# Minibinder swaps against a TNase-like domain-containing protein

An arginine at the start of a target helix, held between binder aspartates, was the landmark of this site on a TNase-like domain-containing protein. All structures and outcomes here were computed, with each effect based on a model's rating of a predicted interface and none measured.

Target sequence: MSKKSLVTVMLLSCWAFAYAQGVITGLVVGVSDGDTVKVLTPEKTEIRVRLAEIDAPESKQAFGSRSKQSLSDICFGKPATLLVQDIDRYGRTVASVECDGVSAQKHQLNNGMAWVYDRYVKDRTLYVLQHSAQQGLRGLWADNDPVPPWEYRHSQKVTK

Starting binder, 75 residues: MSKFEEAVELILEVLEKSDPSDEEIKALASIMNVLQKNPEKGEKYLEDIKYLAEKVKKGDMSIKEAIKEFQKKLQ

Co-folded model of the target and the binder:
């Protein structure tokens, strides 16, 4: 094999390996709420990204605006790296997100701006951050009776 | 990234690979809460945190031992 053939195979293998692991990069061009961003890829495609393993207060829920602002502070206008886990029923890319090297999920949990989503969590160290924020009464944990977003969403569907 | 955030990321990276027990999770949460309330301690102990994290990564110290050692420094 010539050197050109070997280099070509190595480059293709690296690219295929990264693609197989579901890695996406881009620029954060929007923040919708405390667990959702819009990313512009180098191919100029805009994708909606849902932060994996956490659940932030809904926009109209208590702490919804604060949770959104917290995410925006670290992500808006920043380069992002996405480790893709899934595509949800709304067409959002479900991913672990780093904005300019800062983990978005860990940031939101540490500041009390989101909950660990127990149903989908894979990285149990996220509970360390949630427990720390709870003990420190940070963000939403300063509320006497904080309501999880999944319970809030359920209550909005049920009318008496 | 602040020095505190750097220290936190190092600790969480080590723990992700270790599948920590519930007791270790609670102990680490307590440590992180102290550091959050006292950011100067995070800056003061960043090198100690780096040292302990590296020892755990190499297998020279268990997570339980590293937690215990760092808790002594916080007293």
């Amino acid at each position: 094999m010539s050197k050109k053939s070997l280099v070509t195979v190595m480059l293709l293998s690296c690219w295929a390996f990264a693609y197989a692991q579901g890695v996406i990069t881009g620029l954060v061009v929007g923040v919708s709420d405390g667990d959702t961003v819009k990313v512009l890829t180098p191919e100029k495609t805009e994708i909606r990204v849902r932060l994996a393993e956490i659940d932030a207060p809904e926009s109209k829920q208590a702490f919804g605006s604060r949770s959104k602002q917290s995410l925006s502070d670290i992500c808006f206008g920043k380069p992002a790296t996405l480790l893709v886990q899934d595509i949800d029923r709304y067409g959002r890319t479900v991913a672990s997100v780093e904005c300019d090297g800062v983990s978005a999920q860990k940031h939101q949990l540490n500041n009390g701006m989101a909950w660990v989503y127990d149903r989908y969590v894979k990285d149990r160290t996220l509970y360390v951050l949630q427990h720390s924020a709870q003990q420190g009464l940070r963000g939403l944990w300063a509320d006497n009776d904080p309501v999880p977003p999944w319970e809030y969403r359920h209550s909005q569907k049920v009318t008496k | 990234m602040s020095k505190f955030e750097e220290a936190v990321e190092l600790i969480l990276e080590v723990l992700e690979k270790s599948d920590p027990s519930d007791e270790e999770i609670k102990a680490l949460a307590s440590i992180m809460n102290v550091l959050q309330k006292n950011p100067e301690k995070g800056e003061k102990y960043l090198e100690d945190i780096k040292y302990l994290a590296e020892k755990v990564k190499k297998g020279d110290m268990s997570i339980k031992e590293a937690i215990k050692e760092f808790q002594k420094k916080l007293q």

The binder's first two helices lay along the target from that arginine, R124, to R138, and also reached target K106 and N110. Each design was made from and compared with the working design, the best one so far.

1. E9->R + Q36->Y. Binder E9 in helix 1 had formed a salt bridge with target K106, while Q36 in helix 2 hydrogen-bonded to target N110 and rested on R138. The predicted effect was to weaken binding. No reliable pose emerged, but arginine may have repelled K106.

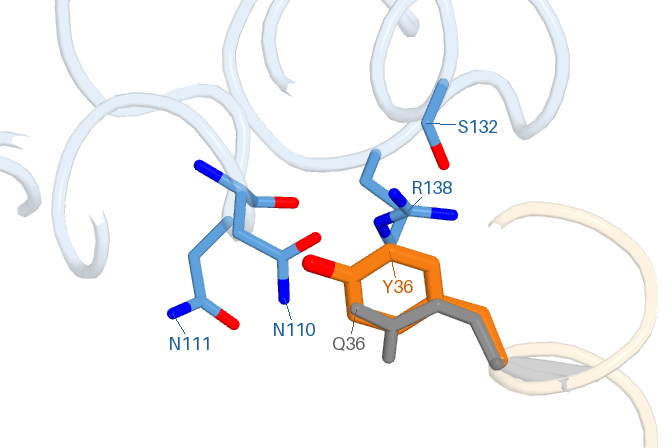
Q36->Y laid onto the earlier pose near target N110 and R138, with the old side chain gray, the new one orange and target residues blue. In every panel, a dashed line is a polar contact in that particular model; the description keeps to bonds found in a majority of the models.

2. E9->D + E16->K. In helix 1, E9 had paired with target K106, and E16 sat near the similarly charged target D123. These swaps gave a far stronger predicted binder and were kept. D9 preserved its salt bridge and K16 made one with D123. Turning repulsion into attraction probably helped, though neither swap was tested alone.

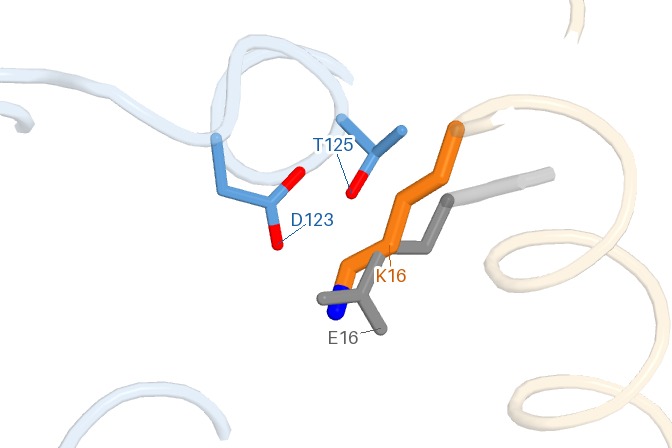
E16->K beside target D123 and T125.

3. K16->R + L28->F + A29->F. K16 had bridged to target D123. In helix 2, L28 touched target V128, and A29 lay against V128, H131 and S132. The prediction: a far worse binder. It could not be placed reliably, perhaps because the added bulk crowded the target helix.

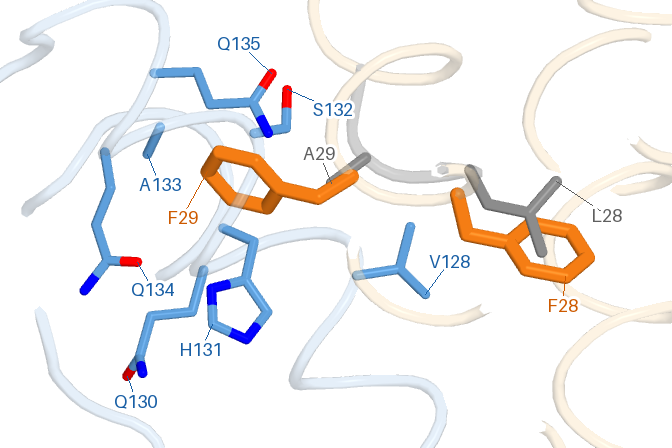
A29->F and L28->F laid onto the earlier pose near target V128, H131 and S132.

4. K26->Y. K26 in helix 2 had only grazed target Q135. With this swap, the binder was expected to grip more loosely than the working design. Y26 settled against target H131, a new contact that did not explain the loss.

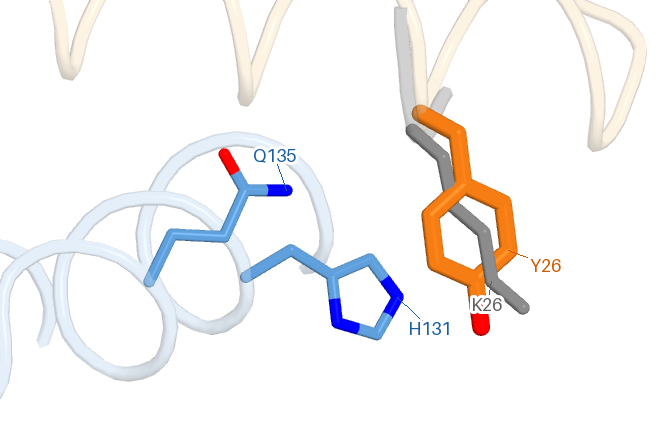
K26->Y near target H131 and Q135.

5. L28->F. L28 had rested against target V128. According to the model, binding was about unchanged. F28 met the same valine, suggesting room for either hydrophobic side chain, so this swap alone did not account for design 3.

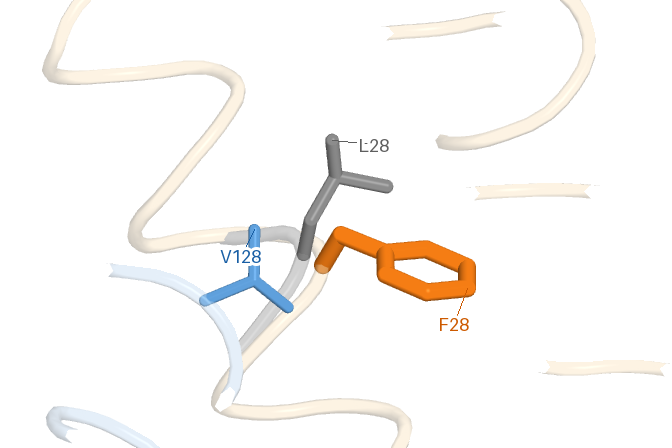
L28->F beside target V128.

6. A29->G. The A29 methyl had faced target V128, H131 and S132. Removing it strengthened predicted binding, and the swap was kept. G29 only brushed those residues, while binder N33 gained packing against S132. The helices probably fitted more closely without a side chain here.

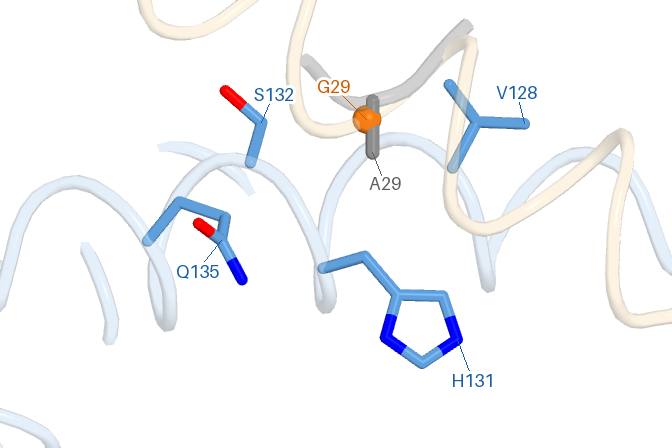
A29->G opposite target V128, H131 and S132.

7. I25->T. I25 in helix 2 had leaned on target Y127 and V128. Threonine left a weaker predicted binder. It reached the same residues, but binder P20 lost its backbone hydrogen bond to target R124. A smaller, more polar side chain likely suited this hydrophobic patch less well.

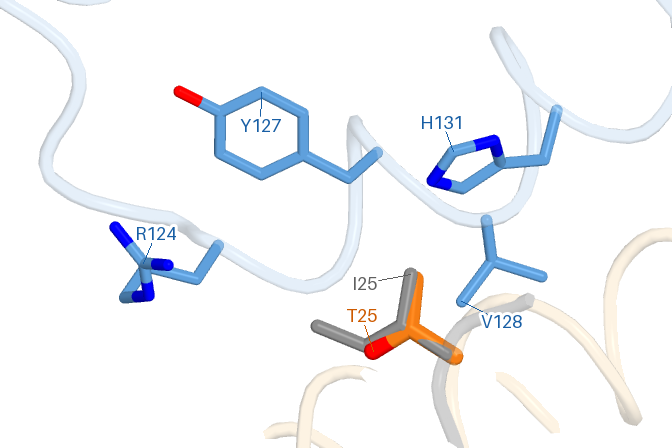
I25->T near target R124, Y127 and V128.

8. K37->N. K37 in helix 2 had skimmed target Q135 and G136. The computed result: essentially no change in binding. N37 made no lasting contact, suggesting that the lysine had contributed little.

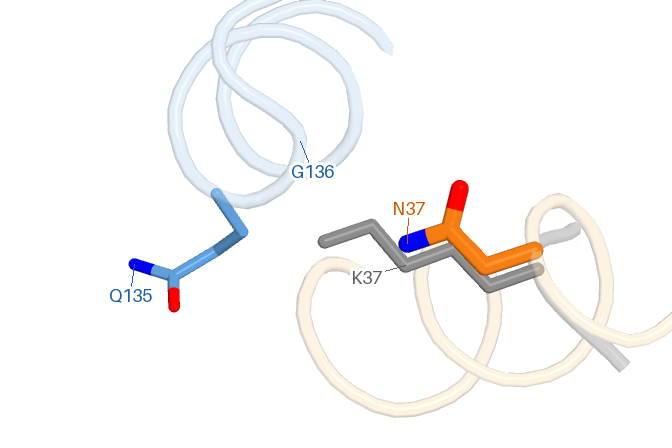
K37->N near target Q135 and G136.

9. L15->N. L15 in helix 1 had sat against target T125. After the swap, the modelled grip was far looser, with no dependable pose. Polar asparagine may have disrupted hydrophobic packing at the interface or within the binder.

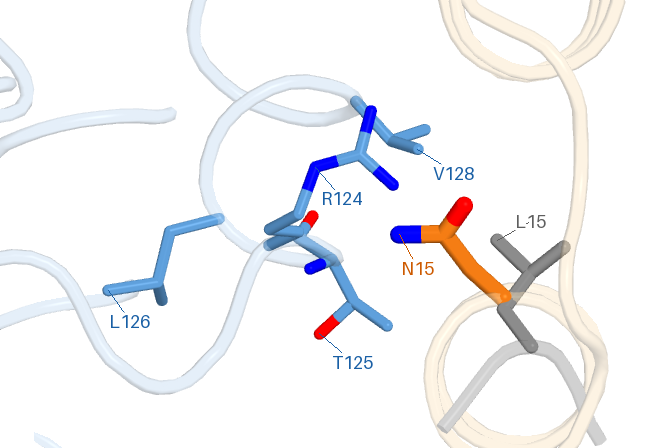
L15->N laid onto the earlier pose near target T125 and V128.

10. D9->Y. By now, D9 made only glancing contact with target K106. In the model, tyrosine increased binding, and it was carried forward. Y9 lay against target K106 and L129, binder M1 reached target V102, and binder E13 bridged to K106 while nearing the like charge of target D123. The ring's nonpolar packing plausibly helped outweigh the lost K16 salt bridge and the lost contacts of binder L12 with K106 and L15 with T125.

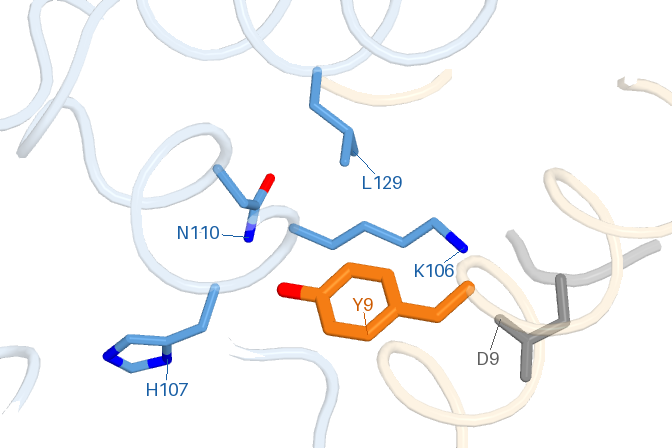
D9->Y among target K106, N110 and L129.

11. S18->Q + S30->T + M32->V. S18 in helix 1 had no stable target contact. In helix 2, S30 hydrogen-bonded to target Q135, and M32 touched target L129 and S132. Together the swaps strengthened predicted binding, and all were kept. Q18 stayed unengaged, T30 retained the hydrogen bond, and V32 touched only S132. Compact valine may have fitted better, but no swap could be credited individually.

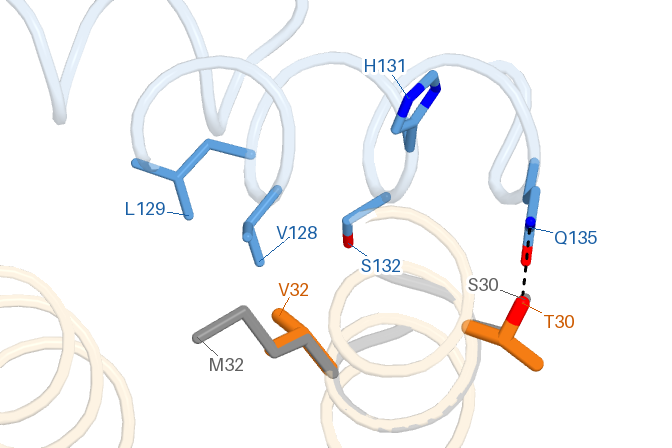
M32->V and S30->T near target L129, S132 and Q135.

12. V32->R + Q36->N + K37->R. V32 had met target S132, Q36 hydrogen-bonded to target N110, and K37 now rested on target G136. These swaps left a far weaker predicted binder with no trustworthy pose. One possible cause was a long, charged arginine in the close fit at S132.

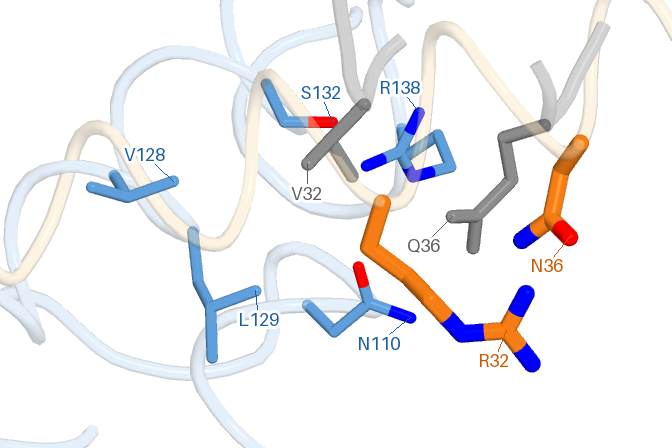
V32->R and Q36->N laid onto the earlier pose near target N110, S132 and R138.

13. L12->Y + Q36->K. L12 in helix 1 had nestled among target T125, V128 and L129, and Q36 bonded to target N110. The model's verdict: a far worse binder. Y12 kept those neighbours, added target K106 and hydrogen-bonded to the T125 and L129 backbone, but binder Y9 lost N110 and L129. K36 lay against the positively charged target R138. Crowding by the ring or charge repulsion could have been responsible.

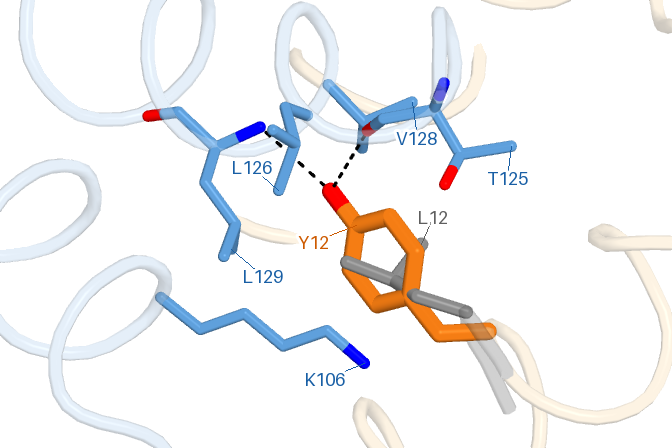
L12->Y among target K106, T125, V128 and L129.

14. P20->D. In the loop between the helices, P20 had made a backbone hydrogen bond to target R124 and touched T125. With aspartate there, the expected grip was far looser. D20 scarcely reached R124, and although binder L15 regained T125, the distant M1 and Y9 lost contacts. Proline's rigidity may have helped align the whole binder.

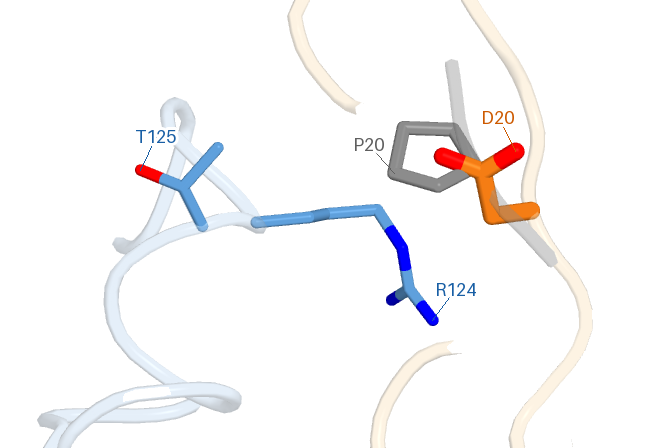
P20->D beside target R124 and T125.

15. Y9->D + P20->A + N33->A. Y9 had covered target K106, N110 and L129, and P20 held R124 and T125. N33 in helix 2 touched target S132 and Q135 and hydrogen-bonded to S132, R138 and the G136 backbone. According to the model, binding decreased. D9 bridged to K106 in place of E13, and binder L15 and K16 recovered earlier interactions. Both alanines kept their backbone hydrogen bonds, so the cost probably lay in lost ring packing, the missing G136 and R138 bonds, or both.

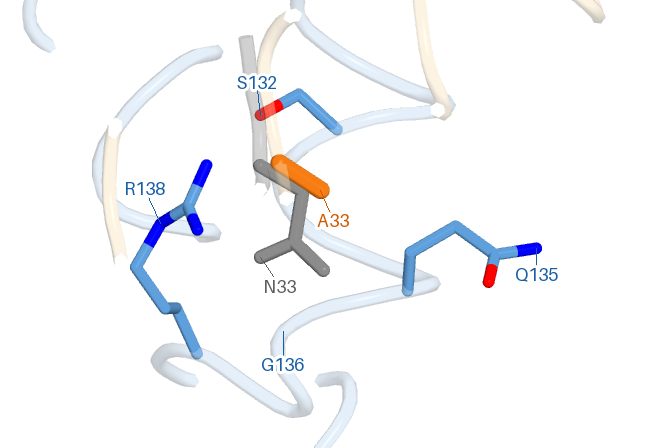
N33->A near target S132, G136 and R138.

16. G29->Q. G29 had lightly brushed target V128, H131, S132 and Q135. Glutamine greatly weakened predicted binding. Q29 pressed on V128 and H131, and its neighbours shifted: I25 left target Y127, T30 left Q135, and V32 traded S132 for V128. It apparently acted as a wedge, consistent with glycine outperforming alanine.

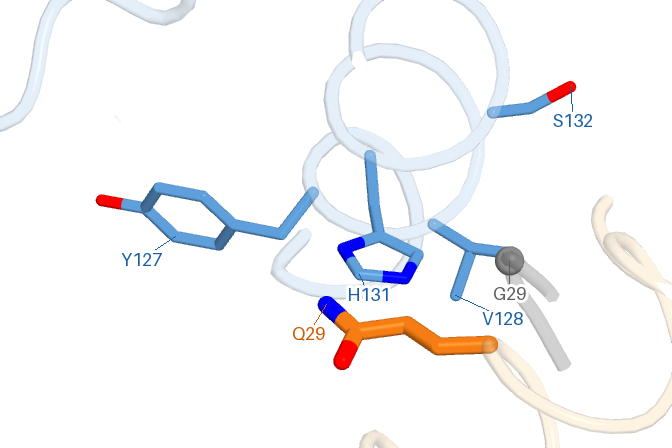
G29->Q opposite target V128, H131 and S132.

17. Q36->K. Q36 had hydrogen-bonded to target N110. Swapping in lysine gave an about equally good predicted binder, so Q36 stayed. K36 lay against target R138 despite their like charges, and binder Y9 gained a backbone hydrogen bond to target K106. This tolerance pointed to L12->Y as the likelier problem in design 13.

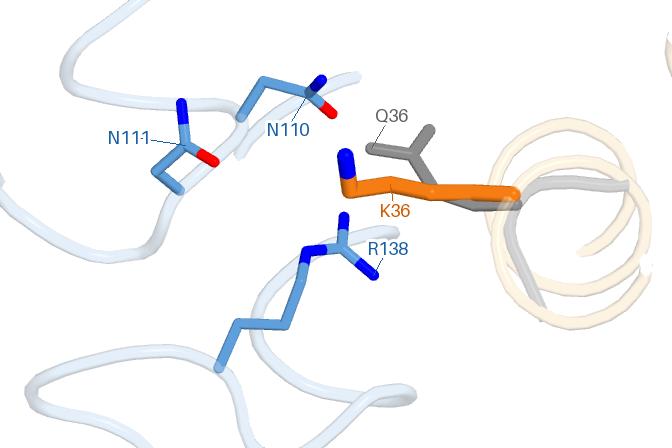
Q36->K near target N110 and R138.

18. I25->E + Q36->W. I25 had contacted target R124, Y127 and V128, and Q36 bonded to target N110. The prediction: a far worse binder. No pose was reliable, but a charge on the hydrophobic patch or a bulky ring near N110 could have interfered.

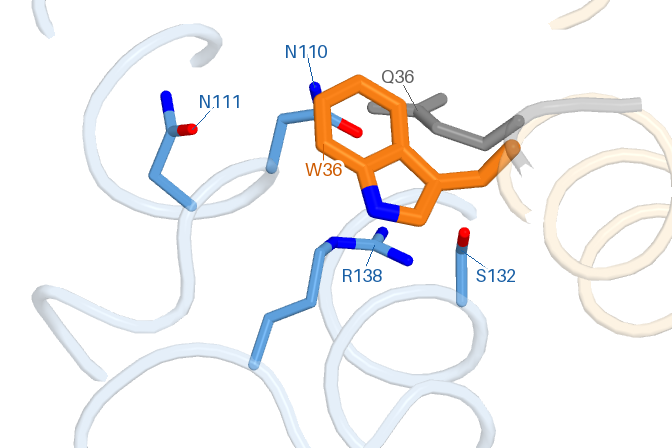
Q36->W laid onto the earlier pose near target N110 and R138.

19. Y9->F. Y9 had lain across target K106, N110 and L129. Without the hydroxyl, the binder was expected to grip about as tightly, and Y9 stayed. F9 kept those contacts, adding target H107 and a backbone hydrogen bond to K106. The ring seemed to be what mattered.

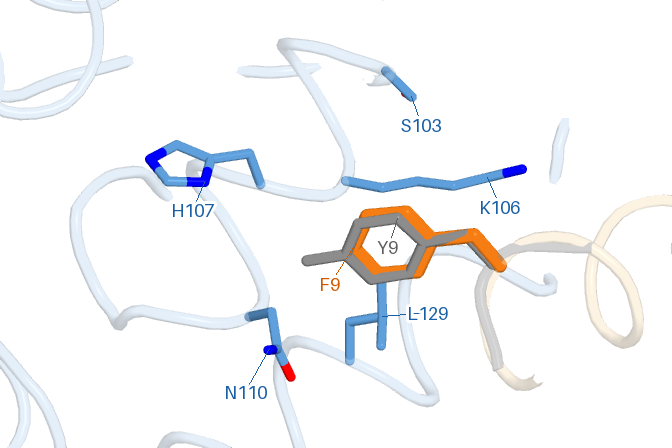
Y9->F among target K106, H107, N110 and L129.

Design 11 was the best overall, with a confidently modelled interface and far better predicted binding than the start. It carried E9->Y + E16->K + S18->Q + A29->G + S30->T + M32->V.

Final sequence: MSKFEEAVYLILEVLKKQDPSDEEIKALGTIVNVLQKNPEKGEKYLEDIKYLAEKVKKGDMSIKEAIKEFQKKLQ

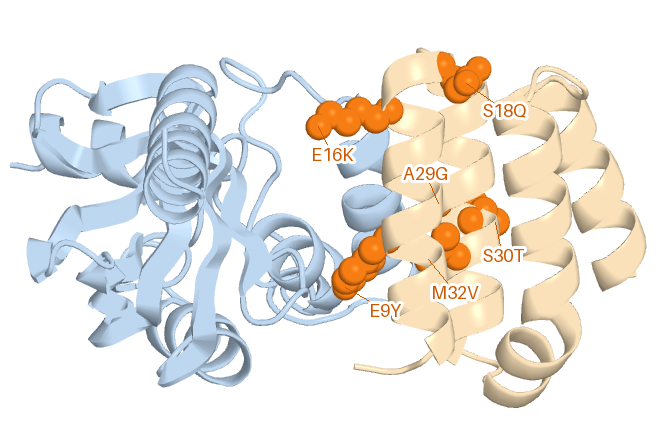
The final complex, with the target pale blue, the binder pale orange and side chains that differ from the start as orange spheres.

The predictions favored a hydrophobic centre: an aromatic ring at binder position 9 over target K106 and L129, leucines at 12 and 15, isoleucine at 25 against target Y127 and V128, and leucine or phenylalanine at 28. Glycine did best at 29, facing the target helix, and valine at 32 belonged to a favorable combination.

Around that centre, the favored binder offered D19, P20 and D22 to target R124, lysine at 16 near target D123, and hydrogen bonds from T30 and N33 to the target stretch from S132 to R138. Lysine at 36 and asparagine at 37 were tolerated. The predictions argued against bulk at 29 and probably 12, polar side chains at 15 or 25, and aspartate in place of the loop proline.